# Designing a minibinder for a Didymosphaeriaceae acyl-CoA N-acyltransferase

The target is an acyl-CoA N-acyltransferase from Didymosphaeriaceae.

Target sequence: MALKIEYTLREATEDDKKTLTIIELDAVALFKTIPELADLGESHASPDQLSTWLSNGRIYIAEDNGKAVGFVAAVTMDTTLYIAEISTIREYQGKGVGLTLIAAVLDWARELSAATGRKPRVSLTTYREITWNAPYYRKRGFREVEAETLGPKHVEKMNHDQGERNLVRPGYTRCCMLWEEQ

Starting binder sequence: HEFTNDEIIALLAPESSELTPEQRAERRRRLRAVIEQKRRTNGDLGDTLAEILEDIERQDAAADAAEQ

The two are predicted to dock like this:
């Protein structure tokens, strides 16, 4: 087994807006040059979204020797931590950054569980049919669930993504996924 | 000229202290052009870059003043 890169983690603050934007721009840059994927390269967090993530959640930044290489934004939503965004710069894709960031959110869910007495729960929304989306999370212990079972904010999120963000694509289905321990 | 993600990253990455006053002014001018372009095609990115530029303007002003 090849030696794994060990990343350090830190929480973002408002001072990291530039760093987060650089990571997002890098992560999607290739898609802007591929016509059938170009609209994926236009996805970007607005200032309101960034502020909401910091005020209603946490953003973890993964670093390799001080170099920011990826981030995950997770917010409290209904009774879960909802993964709102996860991005890895191109140089580090396929090198365990995503797994490290997901693990940080799972650990945070365990912290909240210890404080509240509720089971640790992490949720997200993604495409069911895209190999690096739902199947990727399924291998990490997530399962598909109906948004209604998680709560009204998850239902609202699914409706918003399909309507206002125009994420409906022929042949692809948005789905809700849940990781739950104990 | 349509700004690529790599060009935008190159504008954002340097700290004010790493640039000369002339380079700071040029970066601000180019970022304003990027913001104008992205507000026409990707308003969320344009808005985020505008907030980042406000921070850069403050940092540049502080760096310019410290070097006088």
């Amino acid at each position: 087994m090849a030696l794994k890169i060990e990343y350090t983690l830190r929480e973002a603050t408002e001072d990291d807006k530039k760093t987060l934007t650089i990571i997002e721009l890098d992560a999607v840059a290739l898609f802007k040059t591929i016509p059938e994927l170009a609209d994926l390269g236009e996805s970007h967090a607005s200032p309101d979204q960034l502020s909401t993530w910091l005020s209603n959640g946490r953003i973890y930044i993964a670093e390799d020797n001080g170099k920011a290489v990826g981030f995950v934004a997770a917010v409290t939503m209904d009774t879960t931590l909802y993964i709102a965004e996860i991005s890895t710069i191109r140089e580090y894709q396929g090198k365990g950054v995503g797994l490290t960031l997901i693990a940080a959110v799972l650990d945070w869910a365990r912290e909240l569980s210890a404080a509240t007495g509720r089971k640790p729960r992490v949720s997200l929304t993604t495409y069911r049919e895209i190999t690096w989306n739902a199947p990727y999370y399924r291998k990490r212990g997530f399962r598909e669930v109906e948004a209604e079972t998680l709560g009204p904010k998850h239902v609202e999120k699914m409706n918003h993504d399909q309507g206002e963000r125009n994420l409906v694509r022929p042949g692809y289905t948005r789905c809700c996924m849940l990781w739950e321990e104990q | 000229h349509e700004f690529t993600n790599d060009e935008i990253i190159a504008l954002l990455a340097p700290e004010s202290s790493e640039l000369t006053p002339e380079q700071r002014a040029e970066r601000r001018r180019r970022l304003r052009a990027v913001i104008e372009q992205k507000r026409r095609t990707n308003g969320d990115l344009g808005d985020t870059l505008a907030e980042i530029l406000e921070d850069i303007e403050r940092q540049d002003a502080a760096a310019d003043a410290a070097e006088q």

All structures and binding outcomes here are computed predictions, and none comes from an assay.

## Binder helix 3 near the target's Lys18 and Pro47

The first trial mutates the binder's Ile52 to Leu, in helix 3. For this variant, the predicted strength of binding grows. Ile52 rests against the target's Lys17, Lys18 and Thr21, while leucine keeps only Lys18 and Thr21.

The interface also shifts elsewhere. Binder Pro14 gains a backbone hydrogen bond to target Lys18, and binder Lys38 and Leu45 settle against target Glu42. In exchange, binder Asn5 and Ile8 ease away from target Leu25, and binder Asn42 loses its hydrogen bond to the Glu42 backbone. Leucine branches farther from the main chain than isoleucine, which may let the helices seat more comfortably. The Leu52 design becomes the incumbent, the design that later mutations build on and must beat.

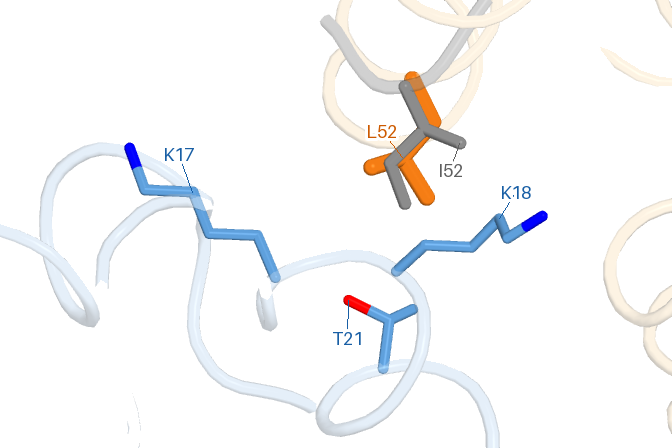
Binder Ile52 to Leu, with the old side chain in gray, the new one in orange, and target Lys17, Lys18 and Thr21 in blue. Here and below, any dashes link polar atoms that lie close in one sampled model; only those that persist from model to model count as bonds in the text.

Next door, binder Glu51 goes to Pro. The binder bearing this mutation is predicted to underperform the incumbent. Glu51 leans on target Pro47, with its negative charge close to that of target Asp48. Proline removes the like-charge pairing but only grazes Pro47, and the hydrogen bonds from binder Pro14 to target Lys18 and from binder Asn42 to target Glu42 disappear. Lacking a backbone NH, proline probably distorts helix 3 enough to outweigh any electrostatic relief.

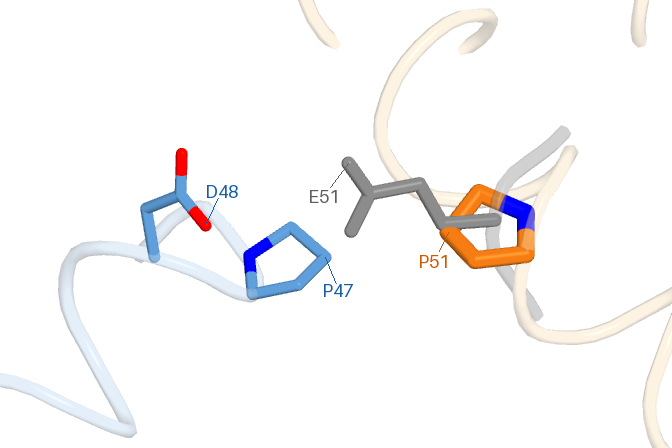
Binder Glu51 to Pro, beside target Pro47 and Asp48.

## Around the target's Leu25 and Glu42

In helix 1, binder Ile8 is mutated to Asp. This variant's modelled affinity appears far lower than the incumbent's. Ile8 makes only light contact with target Leu25, but aspartate brings a negative charge near target Glu42, and binder Lys38 stops resting against that glutamate. Repulsion is a plausible contributor, as is the loss of a hydrophobic side chain.

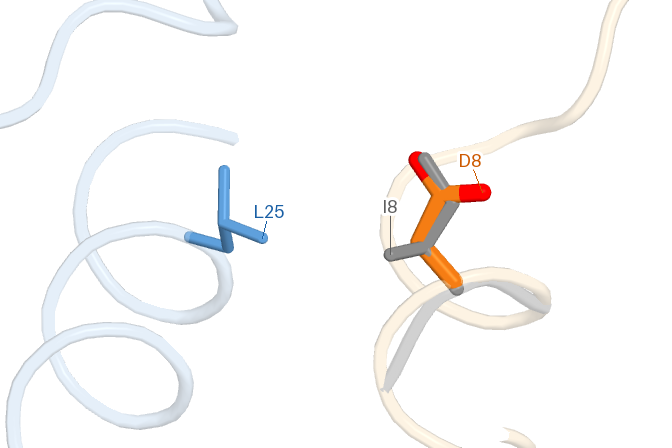
Binder Ile8 to Asp, beside target Leu25.

The next trial takes binder Leu45 to Arg, in helix 3. The computed verdict on binding is much worse. Leu45 lies against target Leu25, Glu42 and His44. Arginine keeps those neighbors and adds a salt bridge to Glu42 and a hydrogen bond to the backbone of target Ser43.

Elsewhere, binder Asn5 and Ile8 move onto target Leu25, binder Asp47 meets target Pro47, and binder Arg27 no longer sits near the like charge of target Lys18. The losses are binder Pro14's hydrogen bond to Lys18 and binder Lys38's packing against Glu42. These contacts do not explain so large a drop; one possibility is the cost of partly burying a charge where leucine fits.

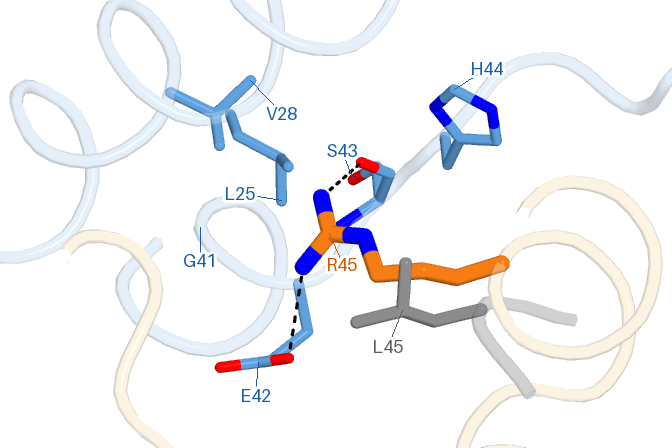
Binder Leu45 to Arg, among target Leu25, Val28, Gly41, Glu42, Ser43 and His44.

In the loop before helix 3, binder Asn42 is changed to Leu. For this variant, predicted binding strength shrinks sharply. In the incumbent, Asn42 hydrogen-bonds to target Glu42, which a leucine side chain cannot do. The variant cannot be placed reliably on the target, so blaming that missing bond remains an inference.

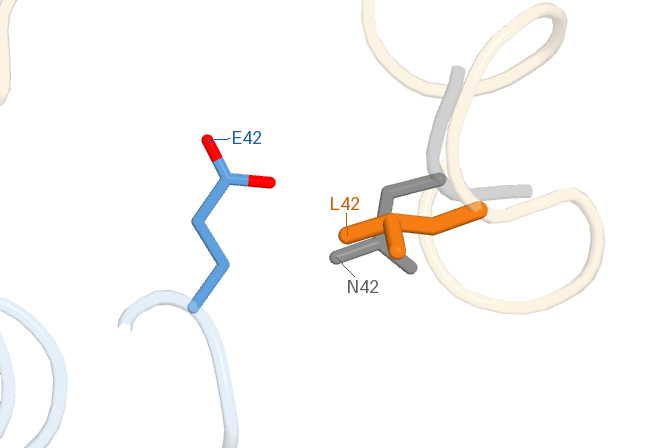
Binder Asn42 to Leu, overlaid on the earlier design's pose beside target Glu42.

## Along the target helix from Lys17 to Asp26

Back in helix 3, binder Leu52 goes to Phe. The binder carrying it is expected to fall far short of the incumbent. Leu52 fits against target Lys18 and Thr21, whereas the phenylalanine variant has no dependable bound arrangement from which to read contacts. The rigid ring may simply be too bulky here.

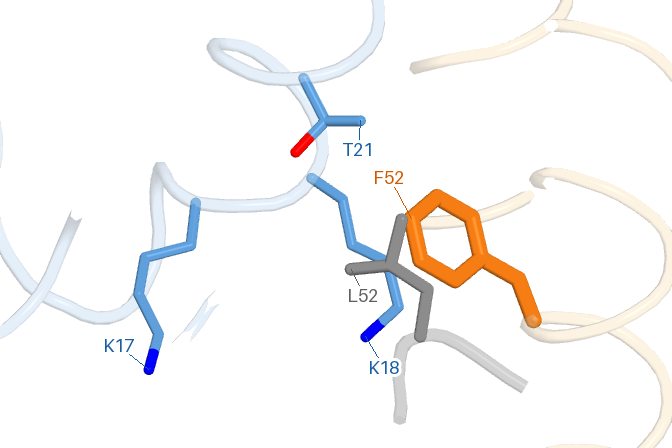
Binder Leu52 to Phe, with target Lys17, Lys18 and Thr21.

Another trial at this position mutates Leu52 to Gln. Compared with the incumbent's, its predicted affinity looks much lower. Glutamine still touches target Lys18 and trades packing against target Thr21 for a hydrogen bond to it. That bond apparently does not repay the lost nonpolar contact. Together with isoleucine and phenylalanine, this suggests that both shape and hydrophobicity matter at position 52.

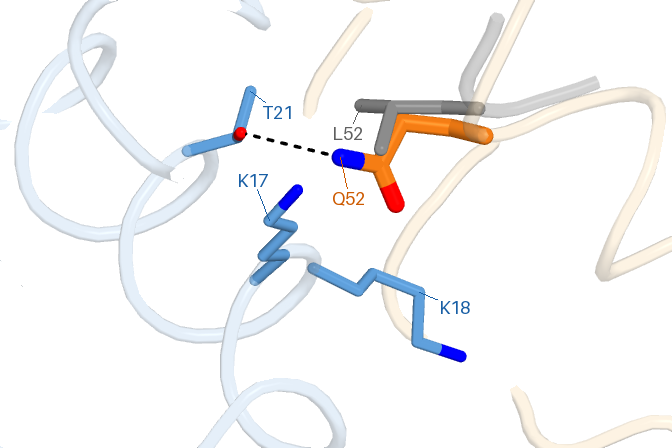
Binder Leu52 to Gln, with target Lys17, Lys18 and Thr21.

On helix 1, binder Ile9 is mutated to Leu. The verdict is that predicted binding worsens. Both side chains contact target Ile22, Leu25 and Asp26, so the immediate partners offer no explanation. However, binder Leu12, a turn away, loses its packing against target Lys18, hinting that the altered branching nudges the helix. The same substitution that helps at position 52 hurts here.

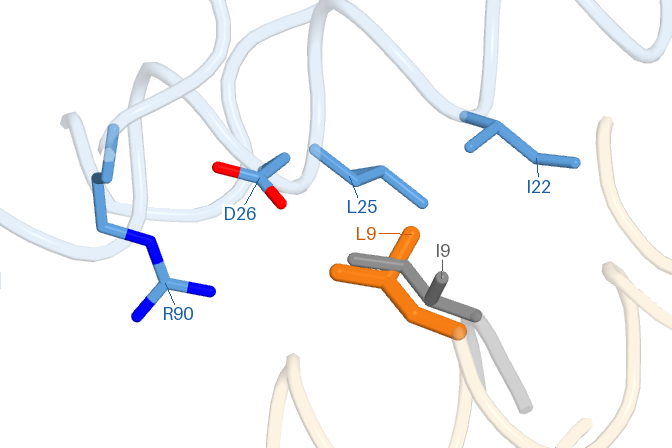
Binder Ile9 to Leu, with target Ile22, Leu25, Asp26 and Arg90.

The following trial takes binder Ile9 to His. For this variant, computed binding strength drops steeply. Histidine holds on to target Ile22 but loses Leu25 and Asp26, and binder Asp6 ends up near the like charge of Asp26. A flat, polar ring seems a poor match for the largely nonpolar patch that isoleucine covers.

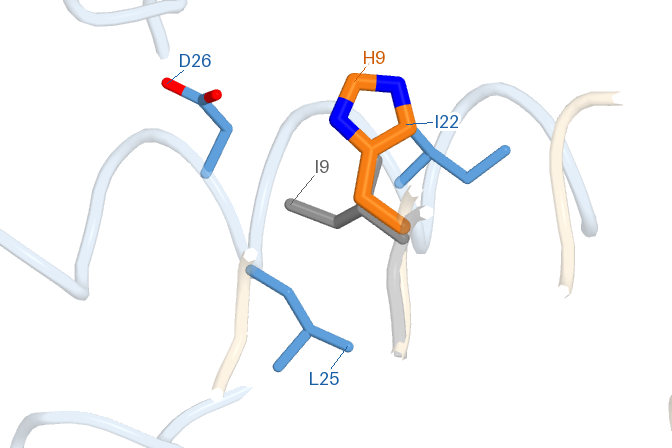
Binder Ile9 to His, with target Ile22, Leu25 and Asp26.

Farther along helix 1, binder Leu12 goes to Met. The resulting binder is predicted to perform like the incumbent. Methionine preserves both the backbone hydrogen bond to target Lys18 and the packing against target Lys18 and Ile22, while binder Ile56 gains contact with Lys18. A flexible hydrophobic side chain of similar size seems to do the same job. With no clear gain, Leu12 stays.

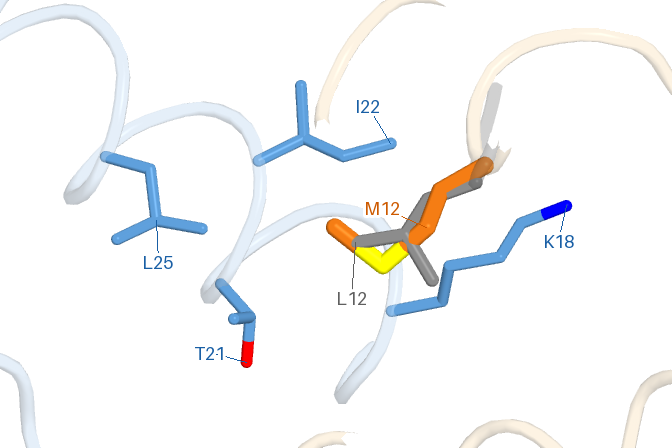
Binder Leu12 to Met, with target Lys18, Thr21, Ile22 and Leu25.

## The target's lysines and the stretch from Glu42 to Asp48

In helix 3, binder Glu51 is now mutated to Tyr. This variant's predicted affinity appears higher than the incumbent's. Tyrosine keeps the contact with target Pro47 and removes the negative charge beside target Asp48. It also reaches target Lys17, lying against it and forming a hydrogen bond.

Proline removes the same charge and fares worse, so neutrality alone is not enough. Tyrosine probably succeeds because it also suits the helix and offers a broad ring with a polar tip. The design with Tyr51 and Leu52 becomes the incumbent.

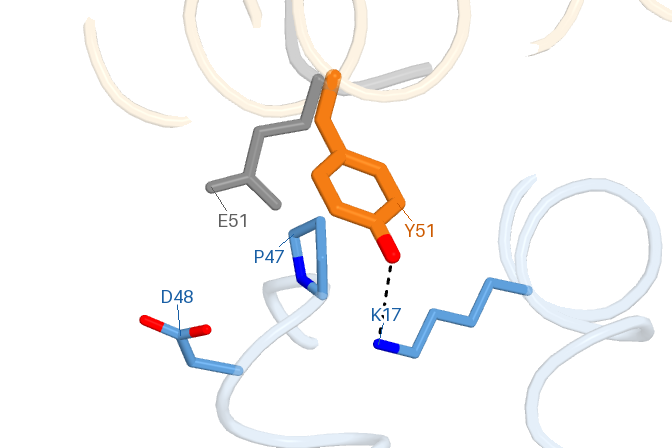
Binder Glu51 to Tyr, with target Lys17, Pro47 and Asp48.

On that background, binder Ile8 goes to Arg. The modelled verdict is much weaker binding. In place of isoleucine's slight touch on target Leu25, arginine forms a salt bridge with target Glu42, while binder Leu12 loses its packing against target Lys18. Since both charges fare badly at position 8, repulsion from Glu42 cannot be the common cause. Ile8 may instead support the binder's own packing or the seating of helix 1.

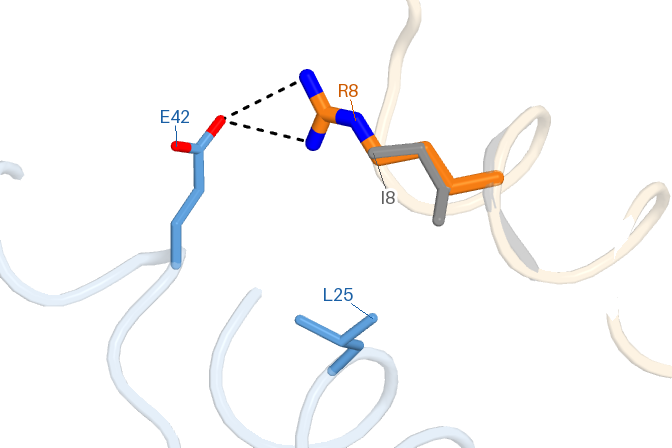
Binder Ile8 to Arg, with target Leu25 and Glu42.

Next, binder Ile56 is changed to Met, in helix 3. For this variant, predicted binding strength holds about level. Ile56 only brushes target Lys18, and methionine finds no consistent partner on the target. The like-charge approach of binder Arg27 to Lys18 also disappears, without evident benefit. The incumbent keeps Ile56.

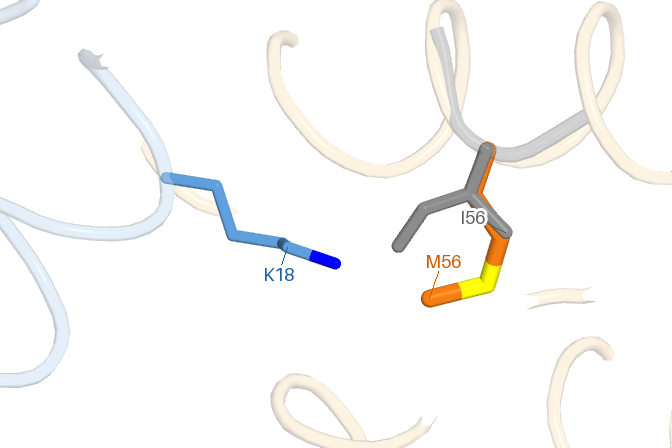
Binder Ile56 to Met, beside target Lys18.

Near the start of helix 3, binder Asp44 is mutated to Lys. The binder bearing it is expected to roughly match the incumbent. Aspartate hardly reaches target His44, whereas lysine hydrogen-bonds to that residue's backbone and lies along both it and target Ser46. Competition from water and the cost of ordering a long side chain may cancel these gains. Asp44 is retained.

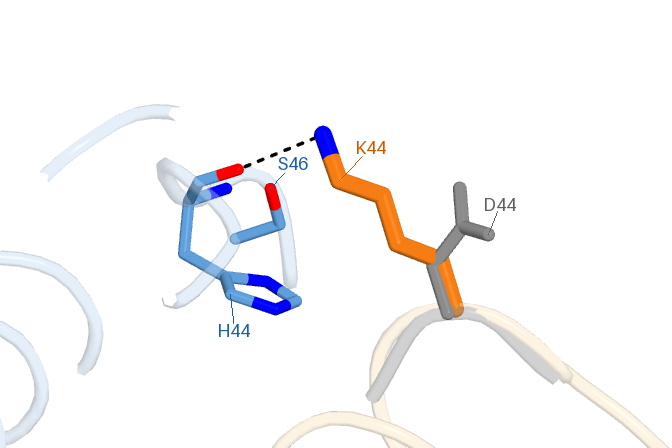
Binder Asp44 to Lys, with target His44 and Ser46.

In helix 2, binder Lys38 goes to Arg. Its computed affinity seems about the same as the incumbent's. Either side chain rests against target Glu42 and forms a salt bridge with it, although arginine also approaches the positive charge of target Lys32. The preserved pairing probably accounts for the tie, and Lys38 stays.

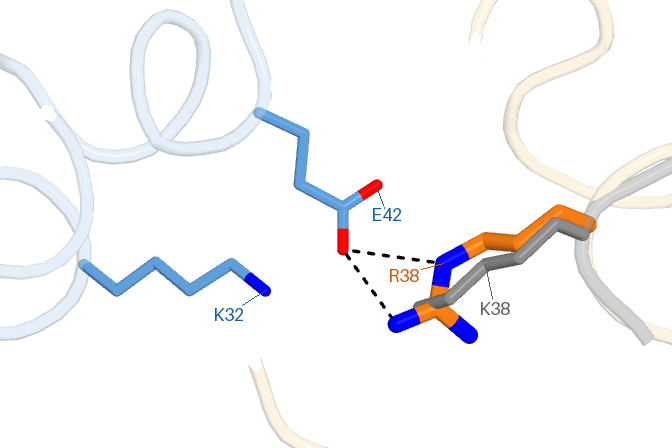
Binder Lys38 to Arg, with target Lys32 and Glu42.

## The whole interface

The best design overall carries Ile52 to Leu and Glu51 to Tyr. It is predicted to bind far better than the starting design, and its interface is modelled with confidence.

Final binder sequence: HEFTNDEIIALLAPESSELTPEQRAERRRRLRAVIEQKRRTNGDLGDTLAYLLEDIERQDAAADAAEQ

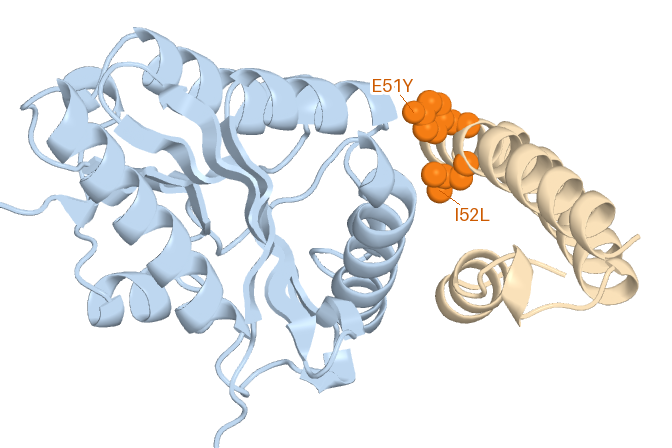
The final complex, with the target in pale blue, the binder in pale orange, and the changed side chains, Tyr51 and Leu52, as orange spheres.

The predictions favor a binder that lays well-fitted aliphatic side chains along the target helix. That means Ile9 against target Ile22, Leu25 and Asp26, leucine or methionine at position 12 against target Lys18 and Ile22, and Leu52 against target Lys18 and Thr21. Binder Leu45 spans from target Leu25 to the Glu42 and His44 loop, while Tyr51 supplies a hydrogen-bonding aromatic side chain between target Lys17 and Pro47. Binder Ile8 is worth keeping despite its slight direct contact.

Near target Glu42, the predictions favor asparagine at binder position 42 and accept lysine or arginine at 38. The final model also has hydrogen bonds from binder Asn5 and Thr48, and salt bridges from binder Asp6 to target Arg90 and binder Glu15 to target Lys18, though no trial tests those positions. Binder positions 44 and 56 tolerate the mutations tried.

The predictions argue against charge at binder position 8, arginine at 45, leucine or histidine at 9, leucine at 42, proline at 51, and a bulky ring or polar amide at 52. At positions 8, 45 and 52, they favor keeping the hydrophobic side chain even when a replacement offers a new salt bridge or hydrogen bond.